Q: A lysine on one of the target's strands sits ringed by antibody side chains, both aromatic and charged. What is this complex?

A: It is an archaeal ParE toxin, from the parDE type II toxin-antitoxin system, with a designed antibody Fv. All structures and effects on binding here are computational predictions, not measurements.

Q: These are the starting sequences.
Target: MTNYKVLVSQTAAKELRVLEKSLQDRIKERLRGLSKDPINSTGRLDVKKLSGTGRNYSRLMVGDYRVIFFVDGMKIKVVRIAKRSDVYSWLD
Antibody: VH: QVQLVQSGAEVKKPGASVKVSCKASGYTFLPYDMHWVRQAPGQGLEWMGTIDPSSGNTNYAQKFQGRVSMTRDTSTSTVYMELSSLRYEDTAVYYCARLDIYGGWPSRIGLDEVEDYWGQGTLVTVSS VL: QSVLTQPASVSGSPGQSITISCTGTSSDVGDLDSVSWYQQHPGKAPKLMIYEVSKRPSGVSSRFSGSKSGNTASLTISGLQAEDEADYYCFSHASDNIYVFGGGTKLTVL

Predicted structure:
Amino acid sequence: MTNYKVLVSQTAAKELRVLEKSLQDRIKERLRGLSKDPINSTGRLDVKKLSGTGRNYSRLMVGDYRVIFFVDGMKIKVVRIAKRSDVYSWLD
Amino acid sequence: QVQLVQSGAEVKKPGASVKVSCKASGYTFLPYDMHWVRQAPGQGLEWMGTIDPSSGNTNYAQKFQGRVSMTRDTSTSTVYMELSSLRYEDTAVYYCARLDIYGGWPSRIGLDEVEDYWGQGTLVTVSS
Amino acid sequence: QSVLTQPASVSGSPGQSITISCTGTSSDVGDLDSVSWYQQHPGKAPKLMIYEVSKRPSGVSSRFSGSKSGNTASLTISGLQAEDEADYYCFSHASDNIYVFGGGTKLTVL
């Protein structure tokens, strides 16, 4: 069984730290699931690719929050964790 | 058990090259960067560079740019560090290490355990 | 670029607490969020004691703790024991995906 490494940007780590503990735990649990199935082959996670950008970003939905990440080799690199309304301003 | 087993000690003349191997076992090879660190006799630790085994991408300390080459063989879970144009001051113990630390990505937010693993070290002596 | 400055040596008596500092340049303060500390006994490979500023890996005694303030990271060892006598290195990411060790601190237990 091979898990991908989940790596979190400084920005995303700060965004996570300010959330309520229960929401932090939910996001972490979903990220553990993603690390085992980064292409979401089971469909158990709410993951979609974000088209129209120069980089291959995907988003993982957790409640009202979006976890923006990309896959680099066997690493999942989380760039942002924020509400849906805020996400589009960061993508460009 | 995680093991990093390095090739044996080497004696080289100035101007030669040395290639040290580091065979990894007991863990999934590709997701973890491998670092190379050296220590001259009586001196501190000196970081040389990293390789990402999944992509082959490398980052080298500026001091070693142009002299160091790090490669890997994914089929044997082995990384290599080659240092060319050897000088007397390159005499050192060379370590491979899985340090589980990723620059620009300062946090795993508690998703996994962090431990370091070091090879046994390879003494490279540069003498005439 | 990033330089991590440590005192060359520190000393303490058994049972005391000591602190080892590691100061980086202001341009790399954000990189101190990933500061690690390594212990090295003579003739042995280094061992990770602290990562991500203040976290301990499994099996490392709670006598070892880490902190940072501004661009200075600190390793604190409480209840000093003879086996703590070793060299200690801080280690951090630099601004261009380069890592650097501090110069090292020799801890002597008197």
């Amino acid at each position: 069984m091979t898990n991908y490494k989940v790596l979190v940007s400084q920005t995303a780590a700060k965004e996570l730290r300010v959330l309520e503990k229960s929401l932090q735990d939910r996001i972490k649990e979903r990220l553990r699931g993603l690390s085992k199935d980064p292409i979401n082959s089971t469909g158990r996670l709410d993951v979609k690719k974000l088209s129209g950008t120069g980089r291959n970003y995907s988003r993982l939905m957790v409640g009202d929050y979006r976890v923006i990440f990309f896959v680099d080799g066997m690493k999942i690199k989380v760039v942002r964790i924020a509400k849906r309304s805020d996400v589009y301003s960061w993508l460009d | 058990q995680v093991q990093l087993v390095q090739s044996g000690a080497e004696v080289k003349k100035p101007g030669a090259s040395v290639k040290v191997s580091c065979k990894a076992s007991g863990y999934t090879f590709l997701p973890y960067d491998m670092h190379w660190v050296r220590q001259a006799p009586g001196q501190g630790l000196e970081w040389m560079g990293t390789i990402d085994p999944s992509s082959g991408n490398t980052n080298y300390a500026q001091k070693f740019q142009g002299r160091v080459s790090m490669t890997r063989d994914t089929s044997t879970s082995t990384v290599y560090m080659e240092l060319s144009s050897l000088r007397y001051e390159d005499t050192a113990v060379y370590y491979c290490a899985r340090l589980d630390i990723y620059g620009g990505w300062p946090s795993r937010i508690g998703l996994d355990e962090v431990e370091d693993y070091w090879g046994q070290g390879t003494l490279v002596t540069v003498s005439s | 670029q990033s330089v991590l400055t440590q005192p060359a040596s520190v000393s303490g008596s058994p049972g005391q607490s000591i602190t080892i500092s590691c100061t980086g340049t202001s341009s790399d303060v954000g990189d101190l969020d990933s500061v690690s500390w390594y212990q090295q006994h003579p003739g042995k490979a280094p061992k990770l004691m602290i990562y991500e500023v203040s976290k301990r890996p499994s099996g490392v005694s709670s006598r070892f703790s880490g902190s940072k303030s501004g661009n200075t990271a600190s390793l604190t060892i409480s209840g000093l024991q003879a086996e703590d006598e070793a060299d200690y290195y801080c280690f951090s990411h630099a601004s261009d995906n380069i890592y650097v060790f501090g110069g090292g601190t020799k801890l002597t237990v008197l």
How do they meet?

A: That lysine is Lys5. Antibody residues carry H: for heavy or L: for light, numbered sequentially along each chain, and unprefixed residues are the target's. CDR-H3 covers the strand containing Lys5 and reaches the helix bearing Lys28 and Arg32, while CDR-H1 and CDR-H2 meet Met74 and Lys75. Each variant is compared with the parent, the best design so far.

Q: Is H:S107N, in CDR-H3, harmful or helpful to the complex?

A: Neither; it is predicted to be roughly neutral. Asparagine keeps serine's backbone hydrogen bond with Val8, which needs no particular side chain. Its added contact with Val8 and Ala13 brings no clear benefit.

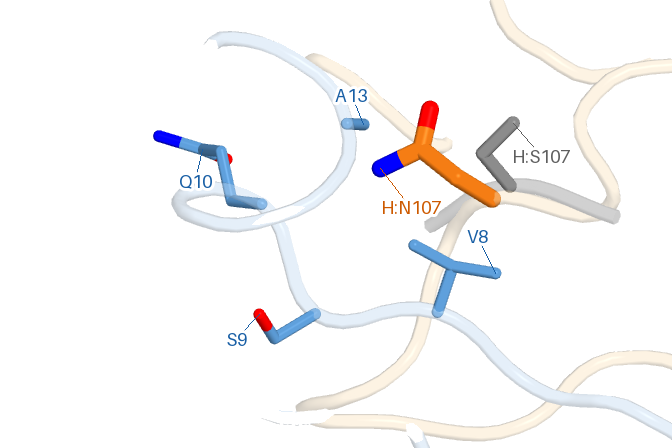
H:S107N beside Val8, Ser9, Gln10 and Ala13, with the old side chain gray, the new one orange and target residues blue. Only one of the repeated predictions is pictured each time, with dashes for its possible hydrogen bonds; some don't hold up in repeat predictions, and the text doesn't count them.

Q: Does H:D52S, in CDR-H2, improve complementarity?

A: No, predicted binding worsens. Aspartate forms a salt bridge with Lys75, which the short, neutral serine only grazes. A new hydrogen bond from H:Ser54 to the Gly73 backbone apparently cannot make up for it.

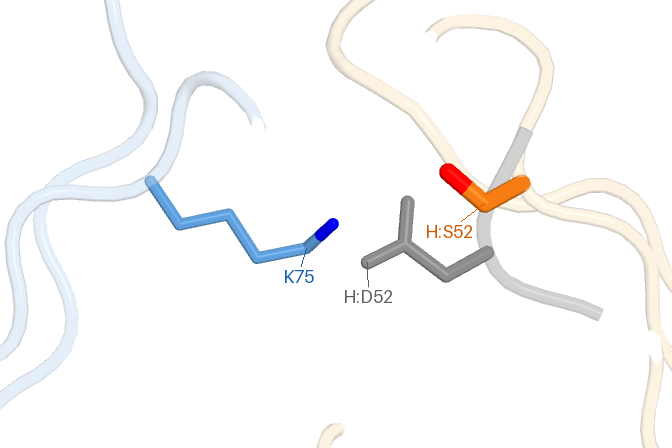
H:D52S with Lys75.

Q: Is the interaction likely to be reinforced by H:Y32K, in CDR-H1?

A: No, it is likely left as is. A ring resting against Lys5 gives way to a positive charge near it. That should repel, but small contact gains elsewhere, including H:Leu111 with Leu31, may compensate.

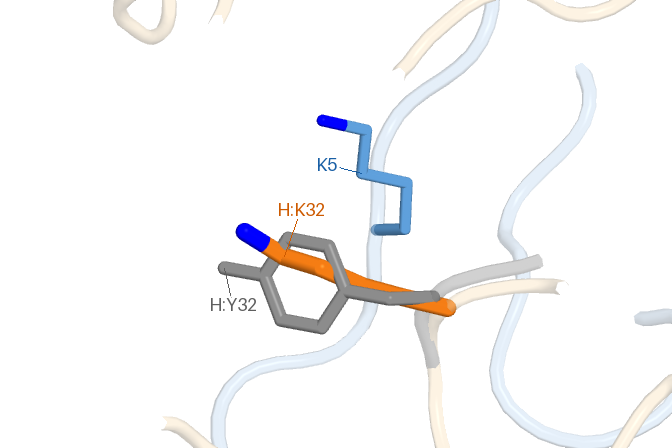
H:Y32K with Lys5.

Q: Does H:Y102P, in CDR-H3, help or harm?

A: It is predicted to harm greatly. Tyrosine lies against Lys5, Leu7 and Lys75, and with proline the complex cannot be placed reliably. Losing the broad ring and constraining the backbone could both contribute.

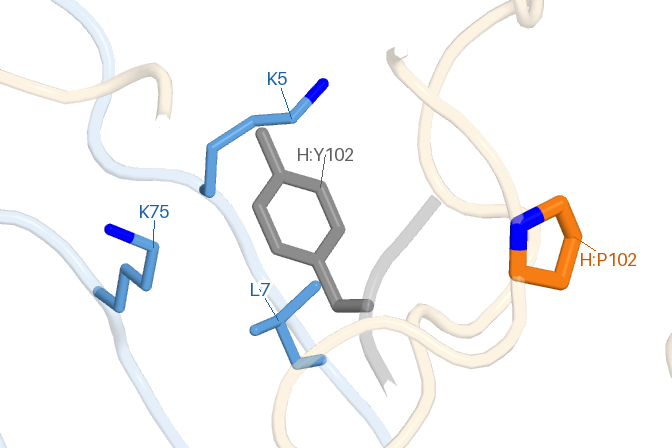
H:Y102P, laid onto the earlier design's pose, with Lys5, Leu7 and Lys75.

Q: Do H:D52E, H:S54I and H:Y102D together improve the fit?

A: No, computed binding is far worse. The original residues supply a Lys75 salt bridge, contact with Met74 and the ring across Lys5, Leu7 and Lys75. The variant has no dependable arrangement, and no single mutation can be blamed.

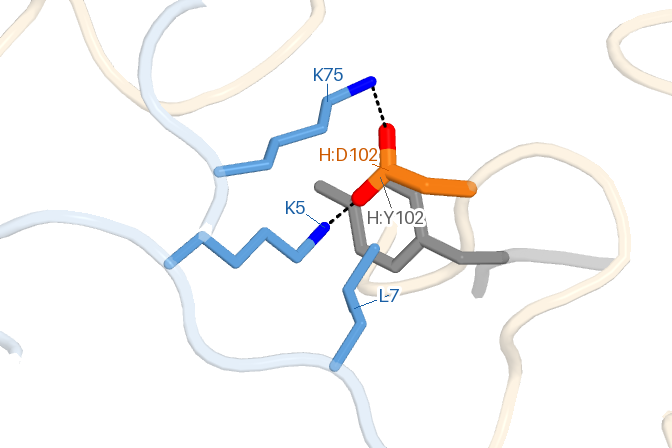
H:Y102D, one of the combined mutations, with Lys5, Leu7 and Lys75.

Q: Is H:S54D alone likely to strengthen the interaction?

A: No, it likely undermines it. Serine sits against Met74, whereas aspartate only brushes Gly73 and Met74. A carboxylate may be a poor neighbour for a nonpolar methionine, especially with H:Asp52 already close.

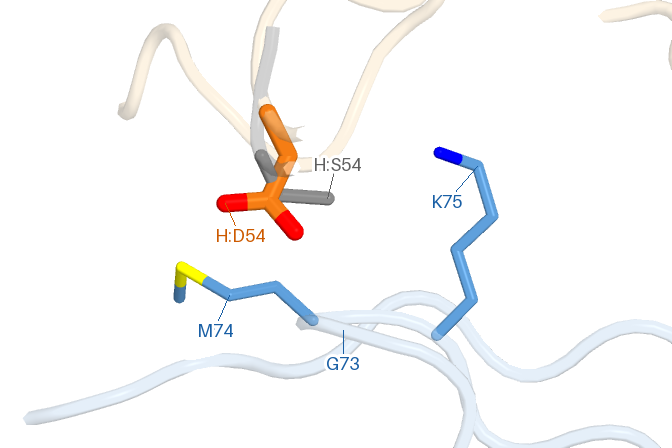
H:S54D with Gly73, Met74 and Lys75.

Q: Is H:I109Y, in CDR-H3, harmful or helpful?

A: Harmful, by prediction. Isoleucine nestles among Val8, Leu16 and Lys28, with a backbone hydrogen bond to Lys28. Tyrosine touches Ala13, Leu16 and Lys28 and bonds to the Ala13 backbone, but loses the Val8 contact and the Lys28 bond. The ring may be too large to sit in the same way.

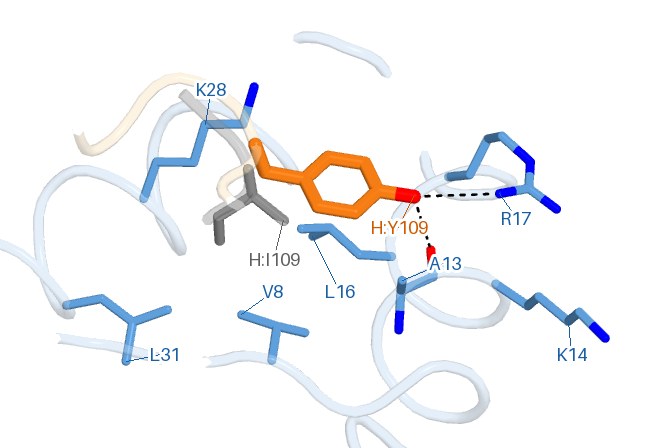
H:I109Y with Val8, Ala13, Leu16, Lys28 and neighbouring residues.

Q: Does H:P31D, in CDR-H1, make a better match?

A: No, predicted binding falls sharply. Proline rests on Met74, and with aspartate no trustworthy binding position emerges. A rigid, nonpolar ring may both suit the methionine and hold the loop in shape.

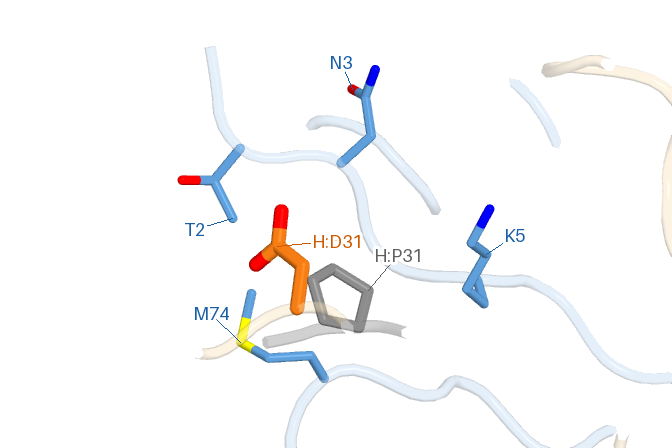
H:P31D with Thr2, Asn3, Lys5 and Met74.

Q: Is H:L111W, in CDR-H3, likely to reinforce binding?

A: No, it likely weakens it severely. Leucine fits against Val6, Lys28 and Arg32, and tryptophan trades Lys28 for Leu31. H:Ile109 also loses its Leu16 contact and Lys28 hydrogen bond, and H:Asp112 its Lys5 salt bridge, suggesting that the bulk displaces the loop.

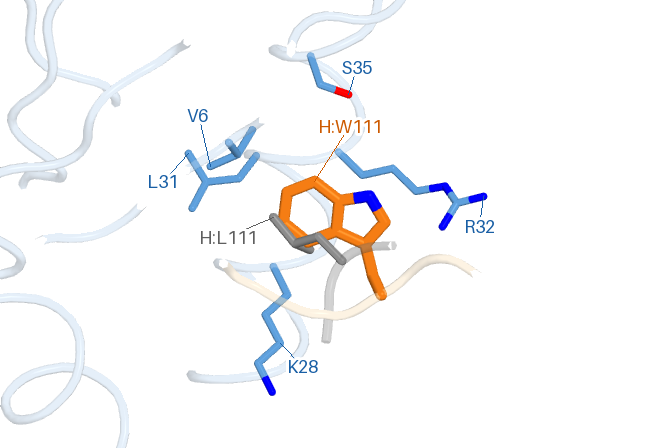
H:L111W with Val6, Lys28, Leu31, Arg32 and Ser35.

Q: Would H:Y102L help or hurt?

A: It is expected to hurt badly. Tyrosine's contacts with Lys5, Leu7 and Lys75 give way to an unresolved placement. Since leucine fails like proline, hydrophobicity alone seems insufficient; a flat aromatic face may be what suits these lysines.

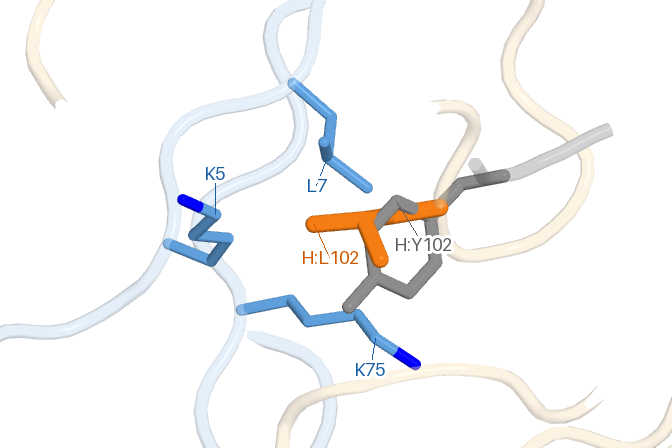
H:Y102L with Lys5, Leu7 and Lys75.

Q: Does H:Y32H improve complementarity?

A: No, modelled binding is essentially unchanged. Histidine leans on Lys5 as tyrosine does. With lysine also tolerated, this position appears permissive.

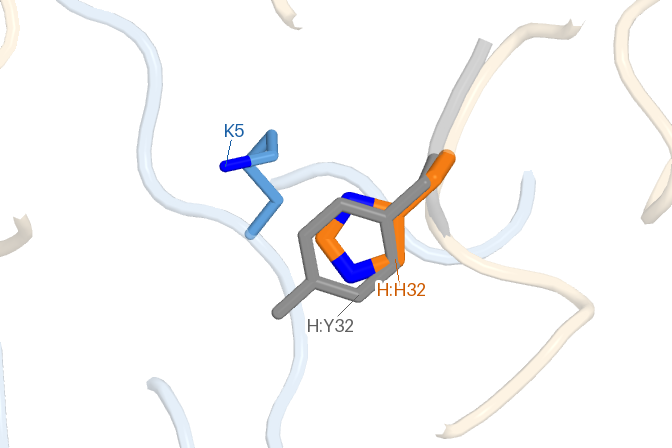
H:Y32H with Lys5.

Q: Are H:S54G, H:P106R and L:H93A together likely to reinforce the interaction?

A: Yes, likely so, and this variant becomes the parent. In CDR-H3, H:Pro106 touches Ser9 and Gln10; arginine instead makes a backbone hydrogen bond with Val8 as H:Ser107 loses its own, although it approaches the like-charged Arg17. Unlike proline, arginine has a backbone NH to donate. H:Arg108 also stops crowding Lys5 with positive charge.

H:Gly54 gives up the Met74 contact, and L:93, in CDR-L3, has no lasting target contact before or after. The gain cannot be assigned to any one mutation.

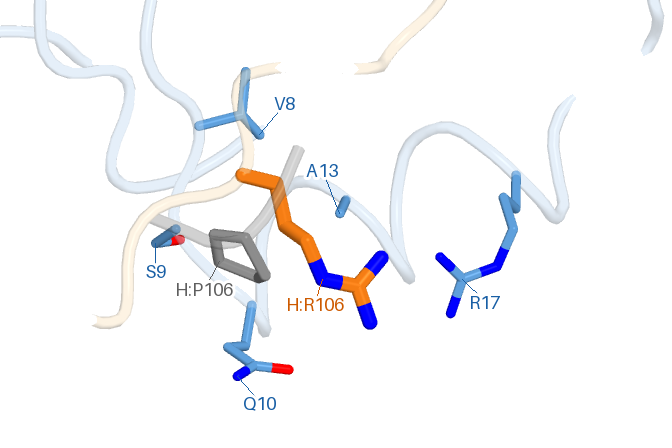
H:P106R, one of the combined mutations, with Val8, Ser9, Gln10, Ala13 and Arg17.

Q: Is H:D100E, in CDR-H3, harmful or helpful?

A: Helpful, in the prediction, and it is carried forward. Both acids form a salt bridge with Lys5, so the longer glutamate may simply reach it more comfortably.

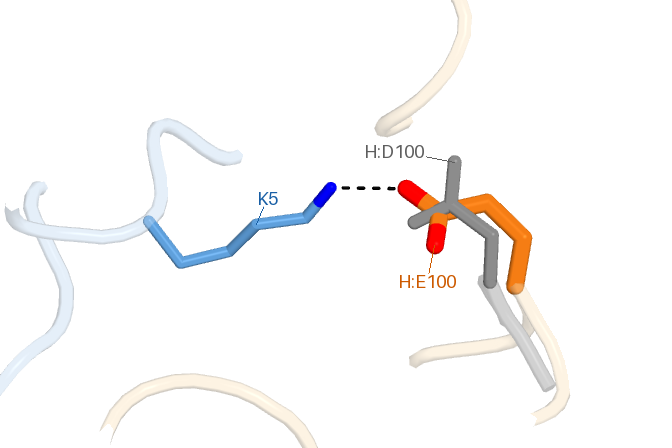
H:D100E with Lys5.

Q: Does H:S107I improve the fit?

A: No, computed binding drops steeply. In this parent, serine skims Lys5, Val6 and Leu7, and isoleucine skims just Lys5 and Leu7. Elsewhere H:Pro31 loses Lys5, while CDR-L1 gains hydrogen bonds to Gln10. These shifts do not readily explain so large a drop. Asparagine is tolerated in the earlier parent, so a branched, nonpolar side chain may disturb the loop.

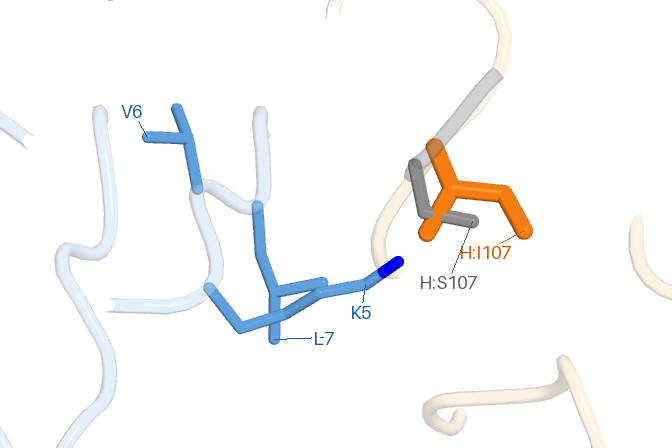
H:S107I with Lys5, Val6 and Leu7.

Q: Is H:E100Q likely to strengthen the interaction?

A: No, it likely stays about the same, and glutamate remains. The Lys5 salt bridge becomes a hydrogen bond, and H:Ser107 adds a backbone bond to Lys5. Glutamine matches glutamate in length, suggesting that reach and polarity matter more here than charge.

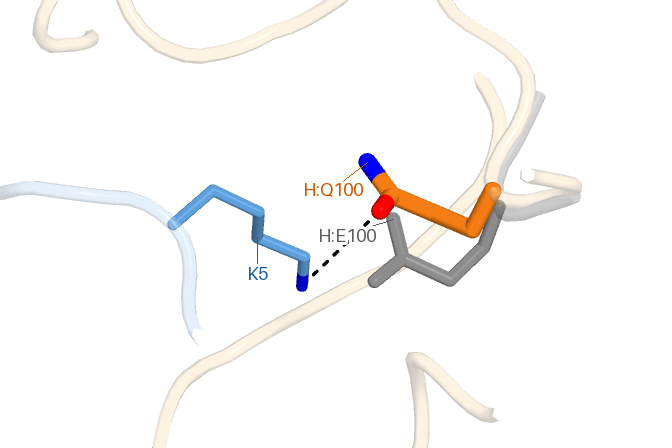
H:E100Q with Lys5.

Q: On the current parent, does H:P31D help or harm?

A: It is predicted to harm greatly. Proline here touches Lys5 and Met74, while aspartate turns to Asn3 and bonds to its backbone. H:Asp52 gains contact with Met74, but H:Leu30 loses it, and the backbone bonds from H:Ile109 to Lys28 and H:Gly110 to Arg32 disappear. The disturbance seems to spread across the interface.

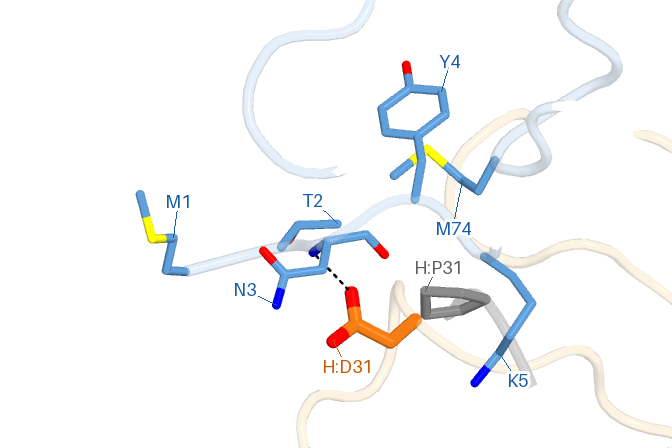
H:P31D with Met1, Thr2, Asn3, Tyr4, Lys5 and Met74.

Q: Do H:P31G, H:D52N and H:I109L together improve complementarity?

A: No, predicted binding is much worse. Glycine loses proline's Lys5 contact and only grazes Met74 and Lys75. Asparagine gives up the Lys75 salt bridge. Leucine touches Val8 and Lys28 but lacks isoleucine's backbone bond to Lys28. The losses echo earlier variants, though their shares cannot be separated.

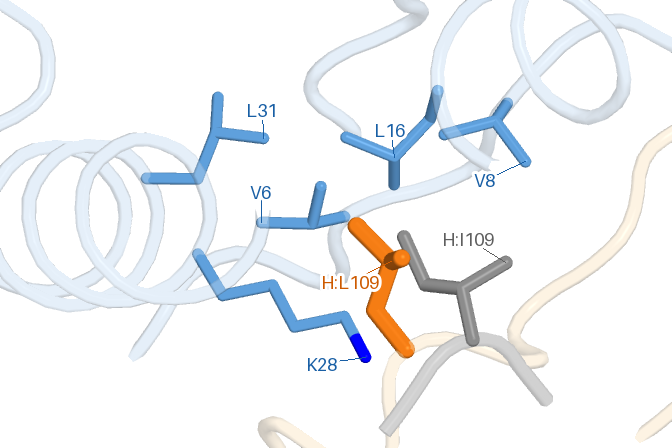
H:I109L, one of the combined mutations, with Val6, Val8, Leu16, Lys28 and Leu31.

Q: Is H:V114T, in CDR-H3, likely to reinforce binding?

A: Yes, likely so, and it is kept. Valine and threonine both have only glancing contact with Lys5, and H:Pro31 gains contact with Tyr4. A similarly shaped but polar side chain may suit this charged neighbourhood, though the contacts offer little explanation.

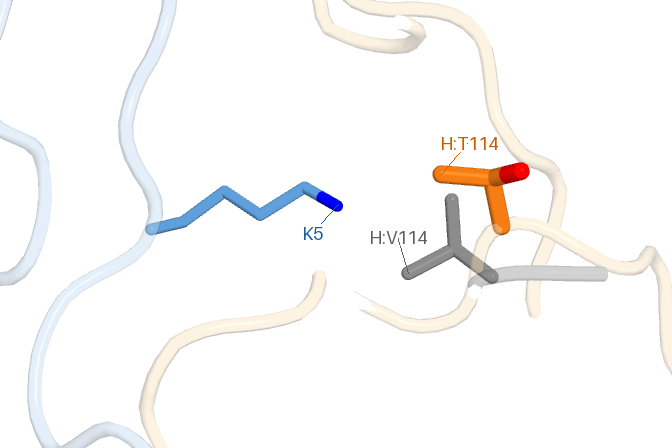
H:V114T with Lys5.

Q: Which design is best overall?

A: The one carrying H:S54G, H:D100E, H:P106R, H:V114T and L:H93A. It is predicted to bind far better than the starting antibody, with a confidently modelled interface.

Its sequence is: VH: QVQLVQSGAEVKKPGASVKVSCKASGYTFLPYDMHWVRQAPGQGLEWMGTIDPGSGNTNYAQKFQGRVSMTRDTSTSTVYMELSSLRYEDTAVYYCARLEIYGGWRSRIGLDETEDYWGQGTLVTVSS VL: QSVLTQPASVSGSPGQSITISCTGTSSDVGDLDSVSWYQQHPGKAPKLMIYEVSKRPSGVSSRFSGSKSGNTASLTISGLQAEDEADYYCFSAASDNIYVFGGGTKLTVL

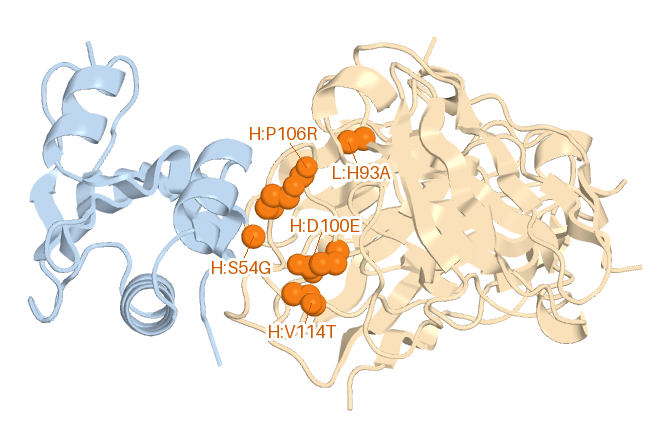
The whole final complex, with the target pale blue, the antibody pale orange and side chains that differ from the start as orange spheres.

Q: What does this target want from a binder?

A: The predictions favor polar and acidic partners for its strand lysines. H:Glu100 and H:Asp112 pair with Lys5, with glutamine also acceptable at H:100, while H:Asp33 and H:Asp52 pair with Lys75. They favor tyrosine at H:102, against both lysines and Leu7, and proline at H:31.

H:Trp105 covers a broad patch including Leu7, Phe70 and Val79, though it is never varied. Toward the helix, the preference is for aliphatic side chains, H:Ile109 and H:Leu111, with backbone hydrogen bonds to Lys28 and Arg32. Another backbone bond, from H:Arg106, holds Val8. H:107 takes a small polar residue, threonine beats valine at H:114, and H:32 is flexible in its demands.

The predictions disfavor large aromatics at H:109 and H:111, aspartate at H:31 or H:54, isoleucine at H:107, and giving up the charge at H:52 or the aromatic ring at H:102.